Designing an antibody Fv against a response regulatory domain

The target is a response regulatory domain-containing protein from Myxococcia: MLNCVLAVDDDLDILMAFKDVLELEGHRVLLARGGREALELLGQGERPDVILLDLMMPDGNGWEFRDRQLADASLASIPVVVISGQGVSAREVIALGVDDYLKKPVDVERLLGAVSRFASAREEDVPHA

The starting Fv, numbered sequentially along each chain (H: for heavy, L: for light, with target residues unprefixed): VH: QVQLQESGPGLVKPSETLSLTCTVSGFSVEGYWIHWVRQAPGKGLEWLGVINYQDIKNYNTPFTSRLTISVDTSKNQFSLKLSSVTAADTAVYYCARQQTTYLGHWGQGTLVTVSS VL: EIVLTQSPDFQSVTPKEKVTITCRASQSVGRVLHWYQQKPDQSPKLLIKHASVLASGIPSRFSGSGSGTDFTLTINSLEAEDAATYYCQQSGTALWTFGQGTKLEIK

This is the structural model for those sequences.
């Protein structure tokens, strides 16, 4: 079991596709259909190794989720890979300060690569024993 | 082990173009943002810009007309060009790798002196 | 552009004393403010991330606090090796900025 991944997207078909692909690679997958649901999971104590975040969601959009995540010191260090269909400029991506950006439709190899890189990269944030 | 190494000429003549390369090792450029920061002797840190492996980039406002940042993913290299340099561009130039919203890994820096 | 103003610019300090450095942002950056330490002839080193979280390997005498526009870096019992220049940095927008720096010297 490599990592825990939180996928946040209002499209259930996309979430299930991510879950299928990531579980085949041995990851534990948490699903949220909006930013509010994602924050509720995190409020219950879930600490994913990486978050896959859709920016444009009808309820609790991805921008609001990112603001709330960054405002909480216990959540702010969790890597985020943004997944977006359209309408997101380079300046907007940079302003979010996210670790990576994947354009929809998402290439499976790009998705798996991003999860592997950023979940593993969290070792810089892990206290020494 | 994550490493970044800046390289380029130490001396550049006024009005010419300053060119630097940041060569990275211990990680693939894919999935990462690299920032350029400079520091004039005895002065503070000045953010110049950022780029990722997809050529998504942004420059600090005063440099938009003179600065070009680029990436060559096949060589694990990032490059900086600053045109029309003056003595005010004399500085140590750093490349640094972004982690979340901060710069966790820095190169050693390279001094570029602009002098006749 | 978000301007970060540090205070003081310079401070001569005695070992074992508590030192406080402030960083004020011209507009809110939430908690997206980080602190770096730079010793002479060295690259900056990450000290505090996200206002209050110690970076890996940083001694517990360092702490950070604040949110919005007002941030503080504290060294609770200054060591001689803490003589350095300290910078705050915000990434709440696409244009990153650093504070002007605070230089600490040992008396």
């Amino acid at each position: 079991m490599l990592n825990c991944v939180l996928a946040v997207d209002d499209d259930l078909d996309i979430l299930m596709a991510f879950k299928d692909v990531l579980e085949l690679e041995g990851h534990r997958v948490l699903l949220a259909r909006g930013g509010r649901e994602a924050l509720e999971l995190l409020g219950q104590g879930e600490r994913p190794d990486v978050i896959l975040l859709d920016l444009m969601m009808p309820d609790g959009n991805g921008w609001e989720f990112r603001d709330r995540q960054l405002a909480d010191a216990s959540l702010a260090s969790i890597p985020v890979v943004v997944i977006s269909g359209q309408g997101v400029s380079a300046r907007e991506v940079i302003a979010l300060g996210v670790d990576d950006y994947l354009k929809k439709p998402v290439d499976v190899e790009r998705l798996l690569g991003a999860v592997s890189r950023f979940a593993s990269a969290r070792e810089e944030d892990v206290p020494h024993a | 082990q994550v490493q970044l190494q800046e390289s380029g000429p130490g001396l550049v003549k006024p009005s010419e173009t300053l060119s630097l390369t940041c060569t990275v090792s211990g990680f693939s450029v894919e999935g990462y943002w690299i920032h350029w920061v400079r520091q004039a002797p005895g002065k503070g840190l000045e953010w110049l810009g950022v780029i990722n492996y997809q050529d998504i980039k942004n420059y600090n406002t005063p440099f938009t007309s003179r600065l070009t940042i680029s990436v060559d993913t096949s060589k694990n290299q990032f490059s900086l060009k600053l045109s029309s340099v003056t003595a005010a561009d004399t500085a140590v130039y750093y490349c640094a790798r972004q982690q979340t919203t901060y710069l966790g890994h820095w190169g050693q820096g390279t001094l570029v002196t602009v002098s006749s | 552009e978000i301007v970060l103003t540090q205070s003081p610019d310079f401070q001569s300090v005695t070992p074992k004393e508590k030192v406080t450095i402030t960083c004020r942002a011209s507009q809110s950056v939430g908690r997206v403010l980080h602190w770096y330490q730079q010793k002479p002839d060295q690259s900056p080193k990450l000290l505090i991330k996200h206002a209050s979280v110690l970076a890996s390997g940083i001694p517990s005498r360092f702490s950070g606090s604040g949110s919005g526009t007002d941030f503080t870096l504290t060294i609770n019992s200054l060591e001689a090796e803490d003589a350095a220049t300290y910078y705050c940095q915000q990434s709440g927008t696409a244009l990153w900025t650093f504070g002007q720096g605070t230089k600490l010297e040992i008396k």

All the structures and effects described here are computed predictions, and none has been checked by measurement.

1. How would you characterise the impact of L:S56N on the bound state? Its predicted stability is about the same, so the starting Fv remains the working design. In CDR-L2, L:S56 only grazes V126 in the target's C-terminal tail. The longer asparagine also brushes E123 and D125, while L:K45 and L:L46 settle against V126. Exchanging one small polar residue for another at this loose edge seems to matter little.

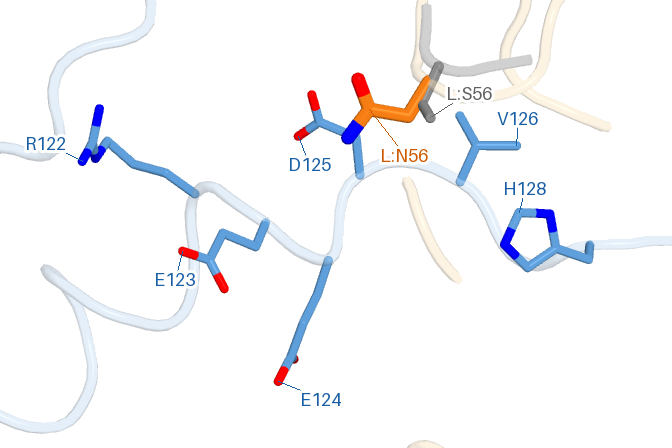
L:S56N beside target residues R122 to V126 and H128, with the old side chain grey, the new one orange and the target's residues blue. These views use one predicted model apiece and draw its polar contacts as dashes; the text goes by what most predictions agree on, which may be fewer bonds.

2. Assuming the H:Q99R variant were built, would it beat the working design at binding the target? Most likely, yes: it is predicted to bind better, and the mutation is carried forward. The glutamine in CDR-H3 lies near D99, A121, E124 and D125 without engaging any firmly. Arginine forms a salt bridge with D99, and H:Y32 comes to rest against R117. A long, positive side chain suits these acidic surroundings, and the new charge pair is the likeliest source of the gain.

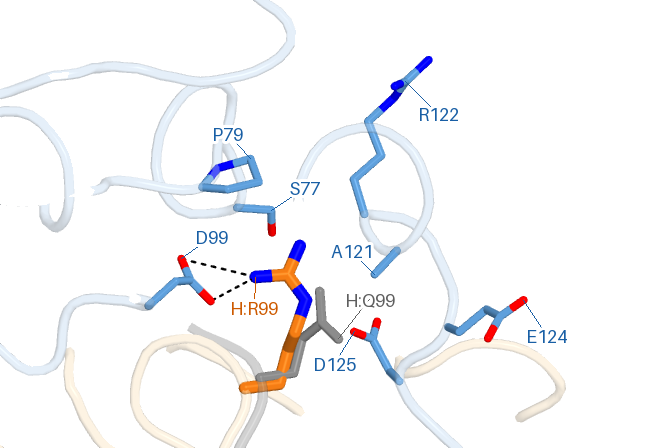
H:Q99R with target residues including D99, A121, E124 and D125.

3. Does L:L95I weaken binding? No, predicted binding looks unaffected, and the working design keeps its leucine. This CDR-L3 residue makes only glancing contact with R91, and isoleucine does the same. Elsewhere, H:T100 gains contact with S77, to no evident benefit. Moving the branch point of a hydrophobic side chain probably changes little when so little of it meets the target.

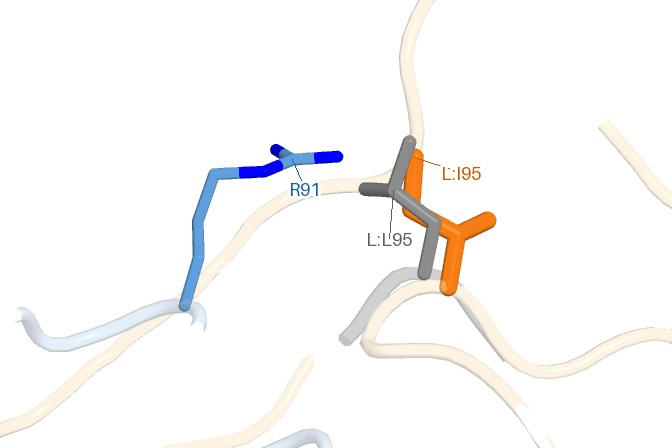
L:L95I next to target residue R91.

4. What does H:G31K do to the bound state? The model strongly destabilises it, and the glycine stays. H:G31, in CDR-H1, sits just within reach of D99, D100, R117 and F118. With lysine there, the complex has no reliably predicted arrangement, so there are no new contacts to interpret. A long cation might crowd the site or repel R117, or the loop might need glycine's backbone freedom, but these remain guesses.

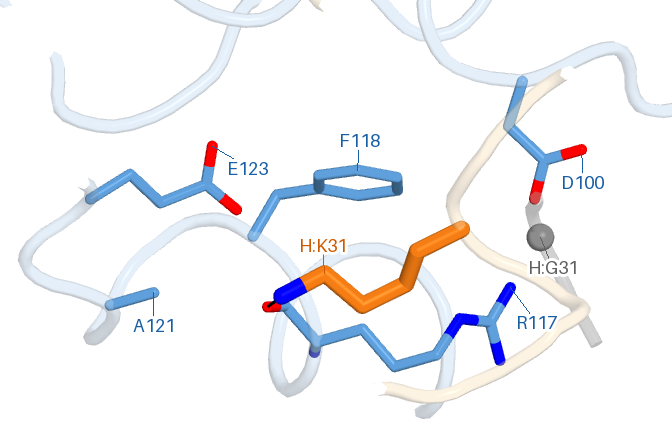
H:G31K with target residues D100, R117, F118, A121 and E123.

5. Would a design carrying H:Y53L outdo the working design? Probably not; it is expected to fall short, and the tyrosine is retained. H:Y53 in CDR-H2 both lies against the strand residue D100 and hydrogen-bonds to it, whereas leucine finds no lasting contact. Packing is also lost between H:Y32 and R117, H:H105 and P127, and L:K49 and D125. Leucine is shorter and has no hydroxyl to offer a carboxylate, which plausibly explains the decline.

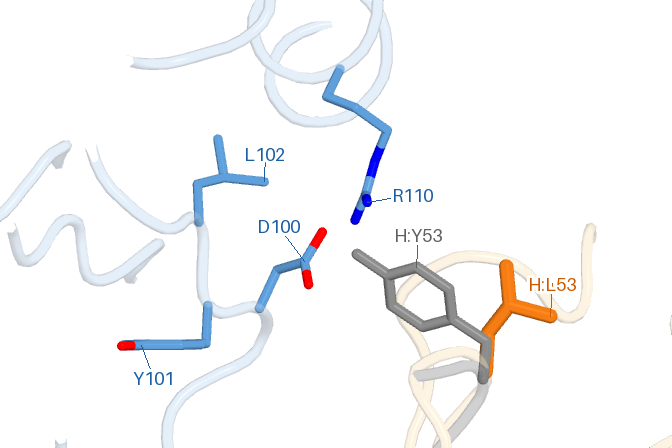
H:Y53L near target residues D100, Y101, L102 and R110.

6. Is binding weakened by H:N58A? No, the computed binding is much the same, and the working design is left as it is. The asparagine in CDR-H2 hydrogen-bonds to R91 in the starting Fv, but in the working design it only skims R91 and I94. Alanine keeps a faint contact with I94. The amide therefore appears to contribute little at this stage.

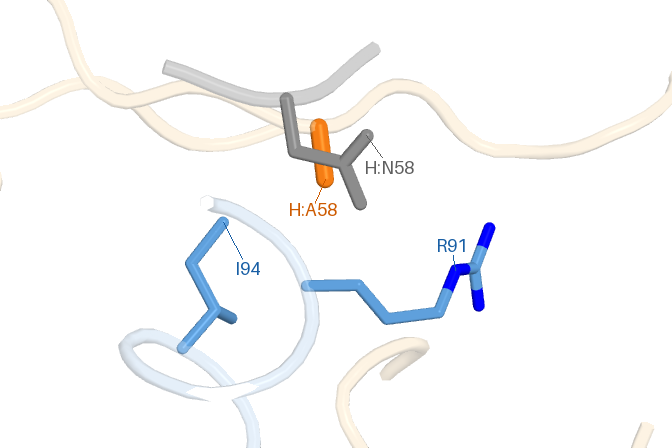
H:N58A alongside target residues R91 and I94.

7. How does the bound state respond to L:A94P? It is predicted to be destabilised, so the mutation is dropped. L:A94 in CDR-L3 nestles against R91, I94 and A95 on a target helix, and proline holds on to A95 alone. New contacts elsewhere do not compensate: H:N58 meets I94, L:V53 meets A73, and L:K49 hydrogen-bonds to S77. Proline's ring adds bulk and restricts the backbone, either of which could spoil the close fit that alanine allows.

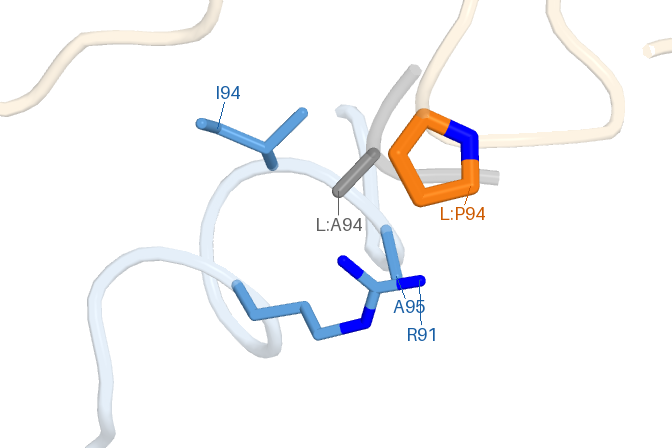
L:A94P facing target residues R91, I94 and A95.

8. If the L:T93K variant were made, would it bind better than the working design? Probably not; its modelled binding is weaker, and the threonine stays. L:T93 in CDR-L3 has only a light contact with A95. Lysine makes no consistent contact with the target, and its neighbour L:A94 loses its packing against I94. This suggests an indirect effect, in which position 93 helps to shape the loop that presents L:A94 to the helix.

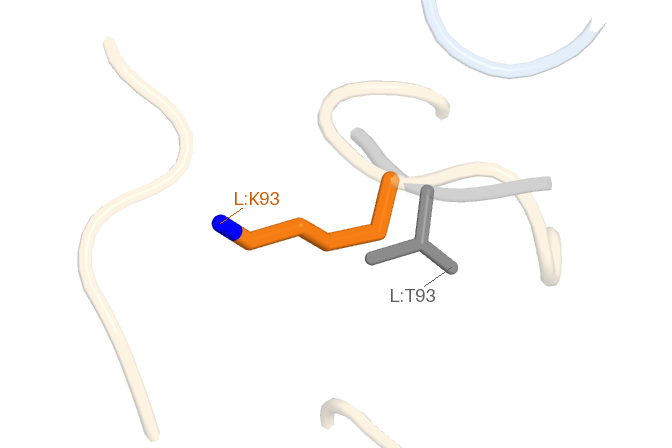
L:T93K, with no target residue near enough to be drawn.

9. Does L:T93I weaken binding? Yes, it is predicted to, and the working design again keeps threonine. Isoleucine brushes A95 just as threonine does, and H:H105 even gains a hydrogen bond to the backbone of E124, so the contacts do not explain the result. Isoleucine preserves threonine's branching but lacks its hydroxyl. Since lysine also fares worse, the loop may prefer a small polar residue here.

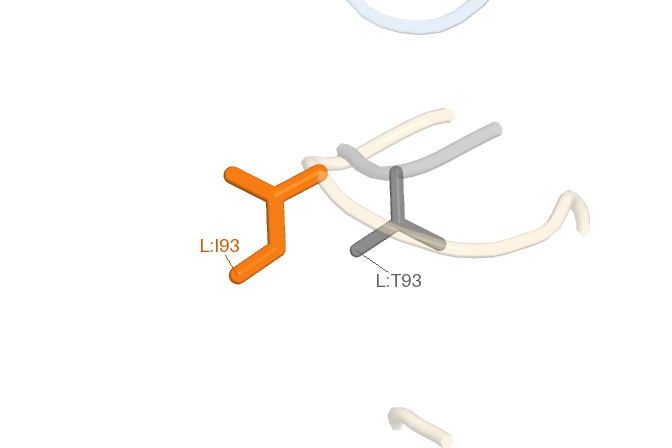
L:T93I, with no target residue within drawing distance.

10. How would you describe the effect of H:T100N on the bound state? The modelled complex is stabilised, and the mutation joins H:Q99R in the working design. The threonine in CDR-H3 uses its backbone to hydrogen-bond to D99. Asparagine preserves that bond and adds another to the backbone of A76, while the adjacent H:R99 gains a hydrogen bond to the backbone of S77. An amide is a good partner for the exposed peptide groups of a loop, and the gain probably comes from this fuller pairing with A76 and S77.

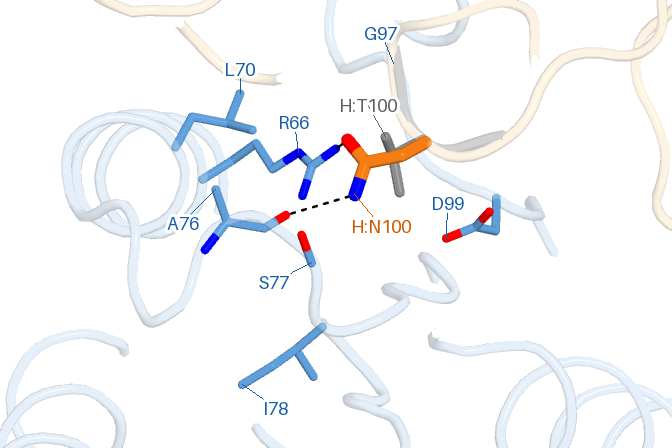
H:T100N among target residues including R66, A76, S77 and D99.

11. Assuming the H:Y32K variant were built, would it beat the working design? Probably not; the prediction puts it behind, and it is set aside. H:Y32 in CDR-H1 rests against R117 and F118 on a target helix. Lysine gives up that packing and places a positive charge close to R117, and the bond from H:R99 to the S77 backbone disappears too. An aromatic ring suits both arginine and phenylalanine as neighbours, so lost packing and charge repulsion probably share the blame.

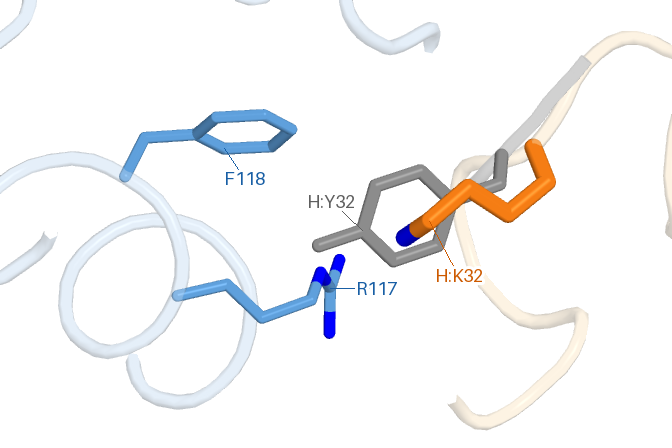
H:Y32K beside target residues R117 and F118.

12. Does L:A94P weaken binding now that H:T100N is in place? Yes, predicted binding drops again, and alanine is kept. As before, proline retains the contact with A95 but loses the packing against R91 and I94. This time H:V50 also slips off I94, and H:R99 loses its bond to the S77 backbone. The same local loss in both backgrounds points to a poor fit between proline and this helix.

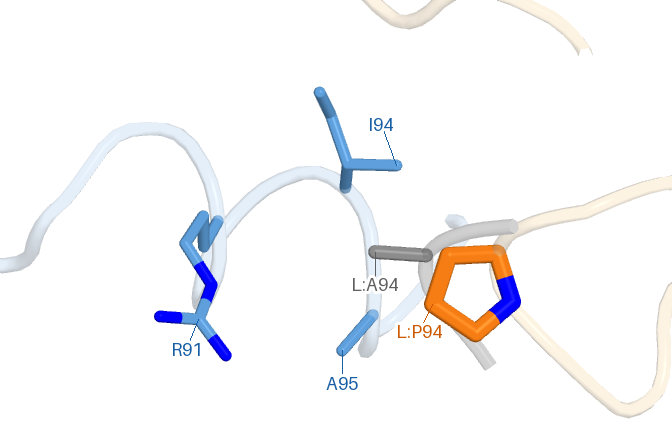
L:A94P with target residues R91, I94 and A95.

13. What impact does H:G104L have on the bound state? It is essentially unaltered in the model, so the working design does not change. H:G104 in CDR-H3 is in marginal contact with D125, and so is the much larger leucine. Farther away, H:I56 gains packing against Y101. There seems to be room for a side chain here, but a hydrocarbon has little to offer an aspartate.

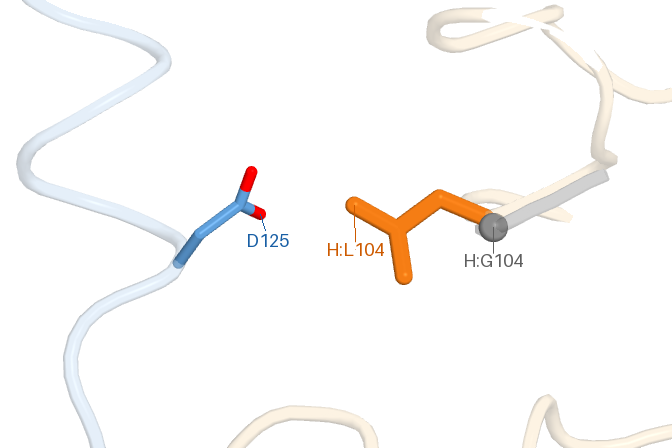
H:G104L next to target residue D125.

14. Would an Fv with L:A94M bind the target better than the working design? Probably not; it is computed to bind less well, and alanine stays. Although methionine is larger, it merely grazes I94 and A95, where alanine fits snugly against both and against R91. H:V50 also loses its packing against I94, and a new hydrogen bond from H:W33 to the D99 backbone does not make up the difference. Together with the proline results, this suggests that a small side chain lets CDR-L3 approach the helix closely.

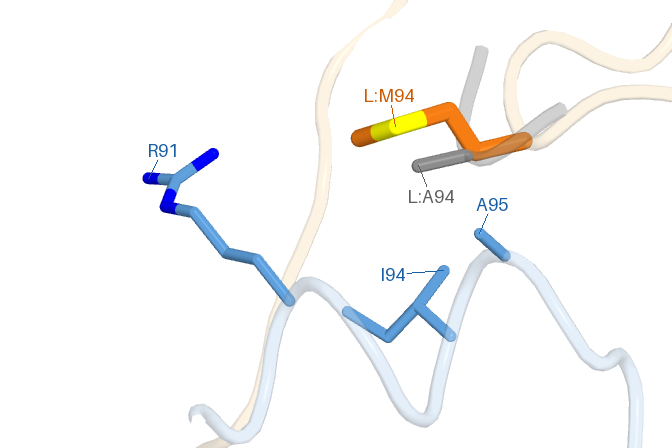
L:A94M opposite target residues R91, I94 and A95.

15. Does H:W33F weaken binding? No, it is predicted to strengthen it, and the mutation enters the working design. The tryptophan in CDR-H1 presses against V93 and I94 and hydrogen-bonds to the backbone of V98. Phenylalanine only lightly contacts these residues and D99, and the backbone bond from H:E30 to R117 is lost, although H:I56 gains packing against V93. The contacts alone do not account for the improvement. One possibility is that a smaller ring still fills the space while letting its neighbours settle more comfortably.

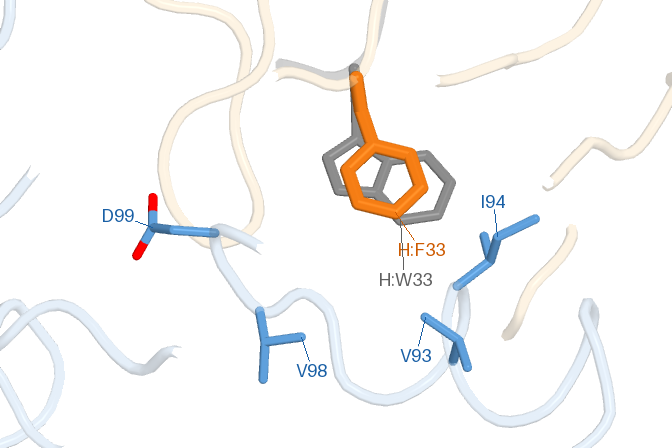
H:W33F with target residues V93, I94, V98 and D99.

16. How would you characterise the impact of H:F33A on the bound state? It is predicted to be greatly destabilised, so phenylalanine remains. The ring's light contacts with V93, I94, V98 and D99 give way to no persistent contact at all, and H:N100 loses a hydrogen bond that it makes to R66 in the working design. H:E30 regains its backbone bond to R117 and H:N58 meets I94, without rescuing the design. Since both aromatic residues do better than alanine, bulk at this position probably supports the surrounding interface.

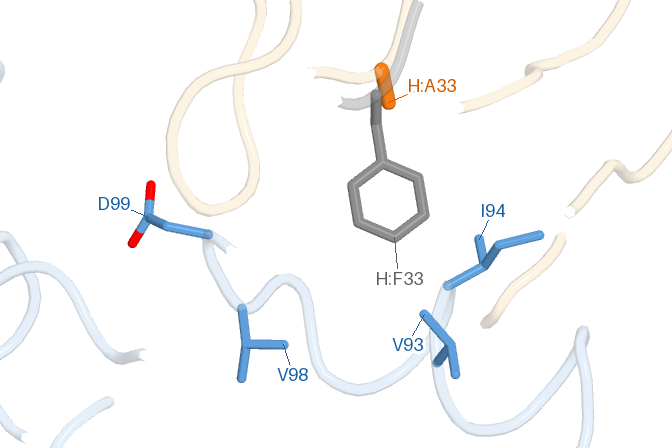
H:F33A near target residues V93, I94, V98 and D99.

17. If the L:R31I variant were built, would it beat the working design? Probably not; they are predicted to be even, and arginine is retained. L:R31 in CDR-L1 lies against A71, while isoleucine spreads its contact across L70, A71, D72 and A73. Meanwhile, the hydrogen bond from H:N100 to R66 is lost. The changes may offset each other, a reminder that broader contact need not improve a design.

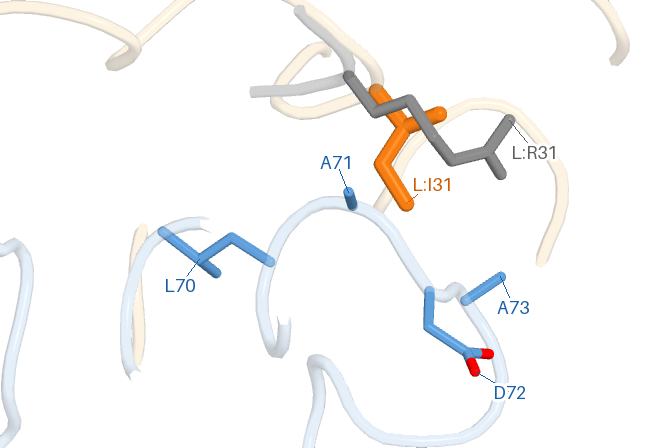
L:R31I alongside target residues L70, A71, D72 and A73.

The best design overall carries H:Q99R, H:T100N and H:W33F. It is predicted to bind far better than the starting Fv, and its interface is modelled with confidence.

Its sequence is: VH: QVQLQESGPGLVKPSETLSLTCTVSGFSVEGYFIHWVRQAPGKGLEWLGVINYQDIKNYNTPFTSRLTISVDTSKNQFSLKLSSVTAADTAVYYCARQRNTYLGHWGQGTLVTVSS VL: EIVLTQSPDFQSVTPKEKVTITCRASQSVGRVLHWYQQKPDQSPKLLIKHASVLASGIPSRFSGSGSGTDFTLTINSLEAEDAATYYCQQSGTALWTFGQGTKLEIK

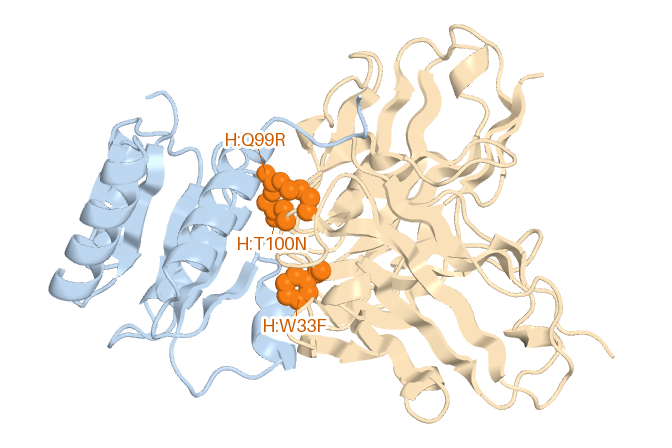
The whole final complex, with the target pale blue, the binder pale orange and the side chains that differ from the start as orange spheres.

The predictions favour a binder that meets the target's acidic residues and exposed backbone with polar partners. In CDR-H3, arginine at H:99 pairs with D99 and bonds to the S77 backbone, while asparagine at H:100 links to R66, A76 and D99. In CDR-H2, tyrosine at H:53 supplies both packing and a hydrogen bond for D100. Salt bridges from H:E30 to R110 and from L:K49 to D125 also appear in the model, though no mutation tests them.

Against the target's helices, the predictions favour side chains of well-matched size. These are an aromatic ring at H:32 for R117 and F118, phenylalanine in preference to tryptophan at H:33 near V93 and I94, and a small alanine at L:94 against R91, I94 and A95, with threonine beside it at L:93.

The changes predicted to do most harm are lysine in place of H:G31 and alanine in place of the ring at H:33. Also disfavoured are lysine at H:32, leucine at H:53, proline or methionine at L:94, and lysine or isoleucine at L:93. The mutations tried at L:31, L:56, L:95, H:58 and H:104 leave predicted binding about level, even where they add contacts.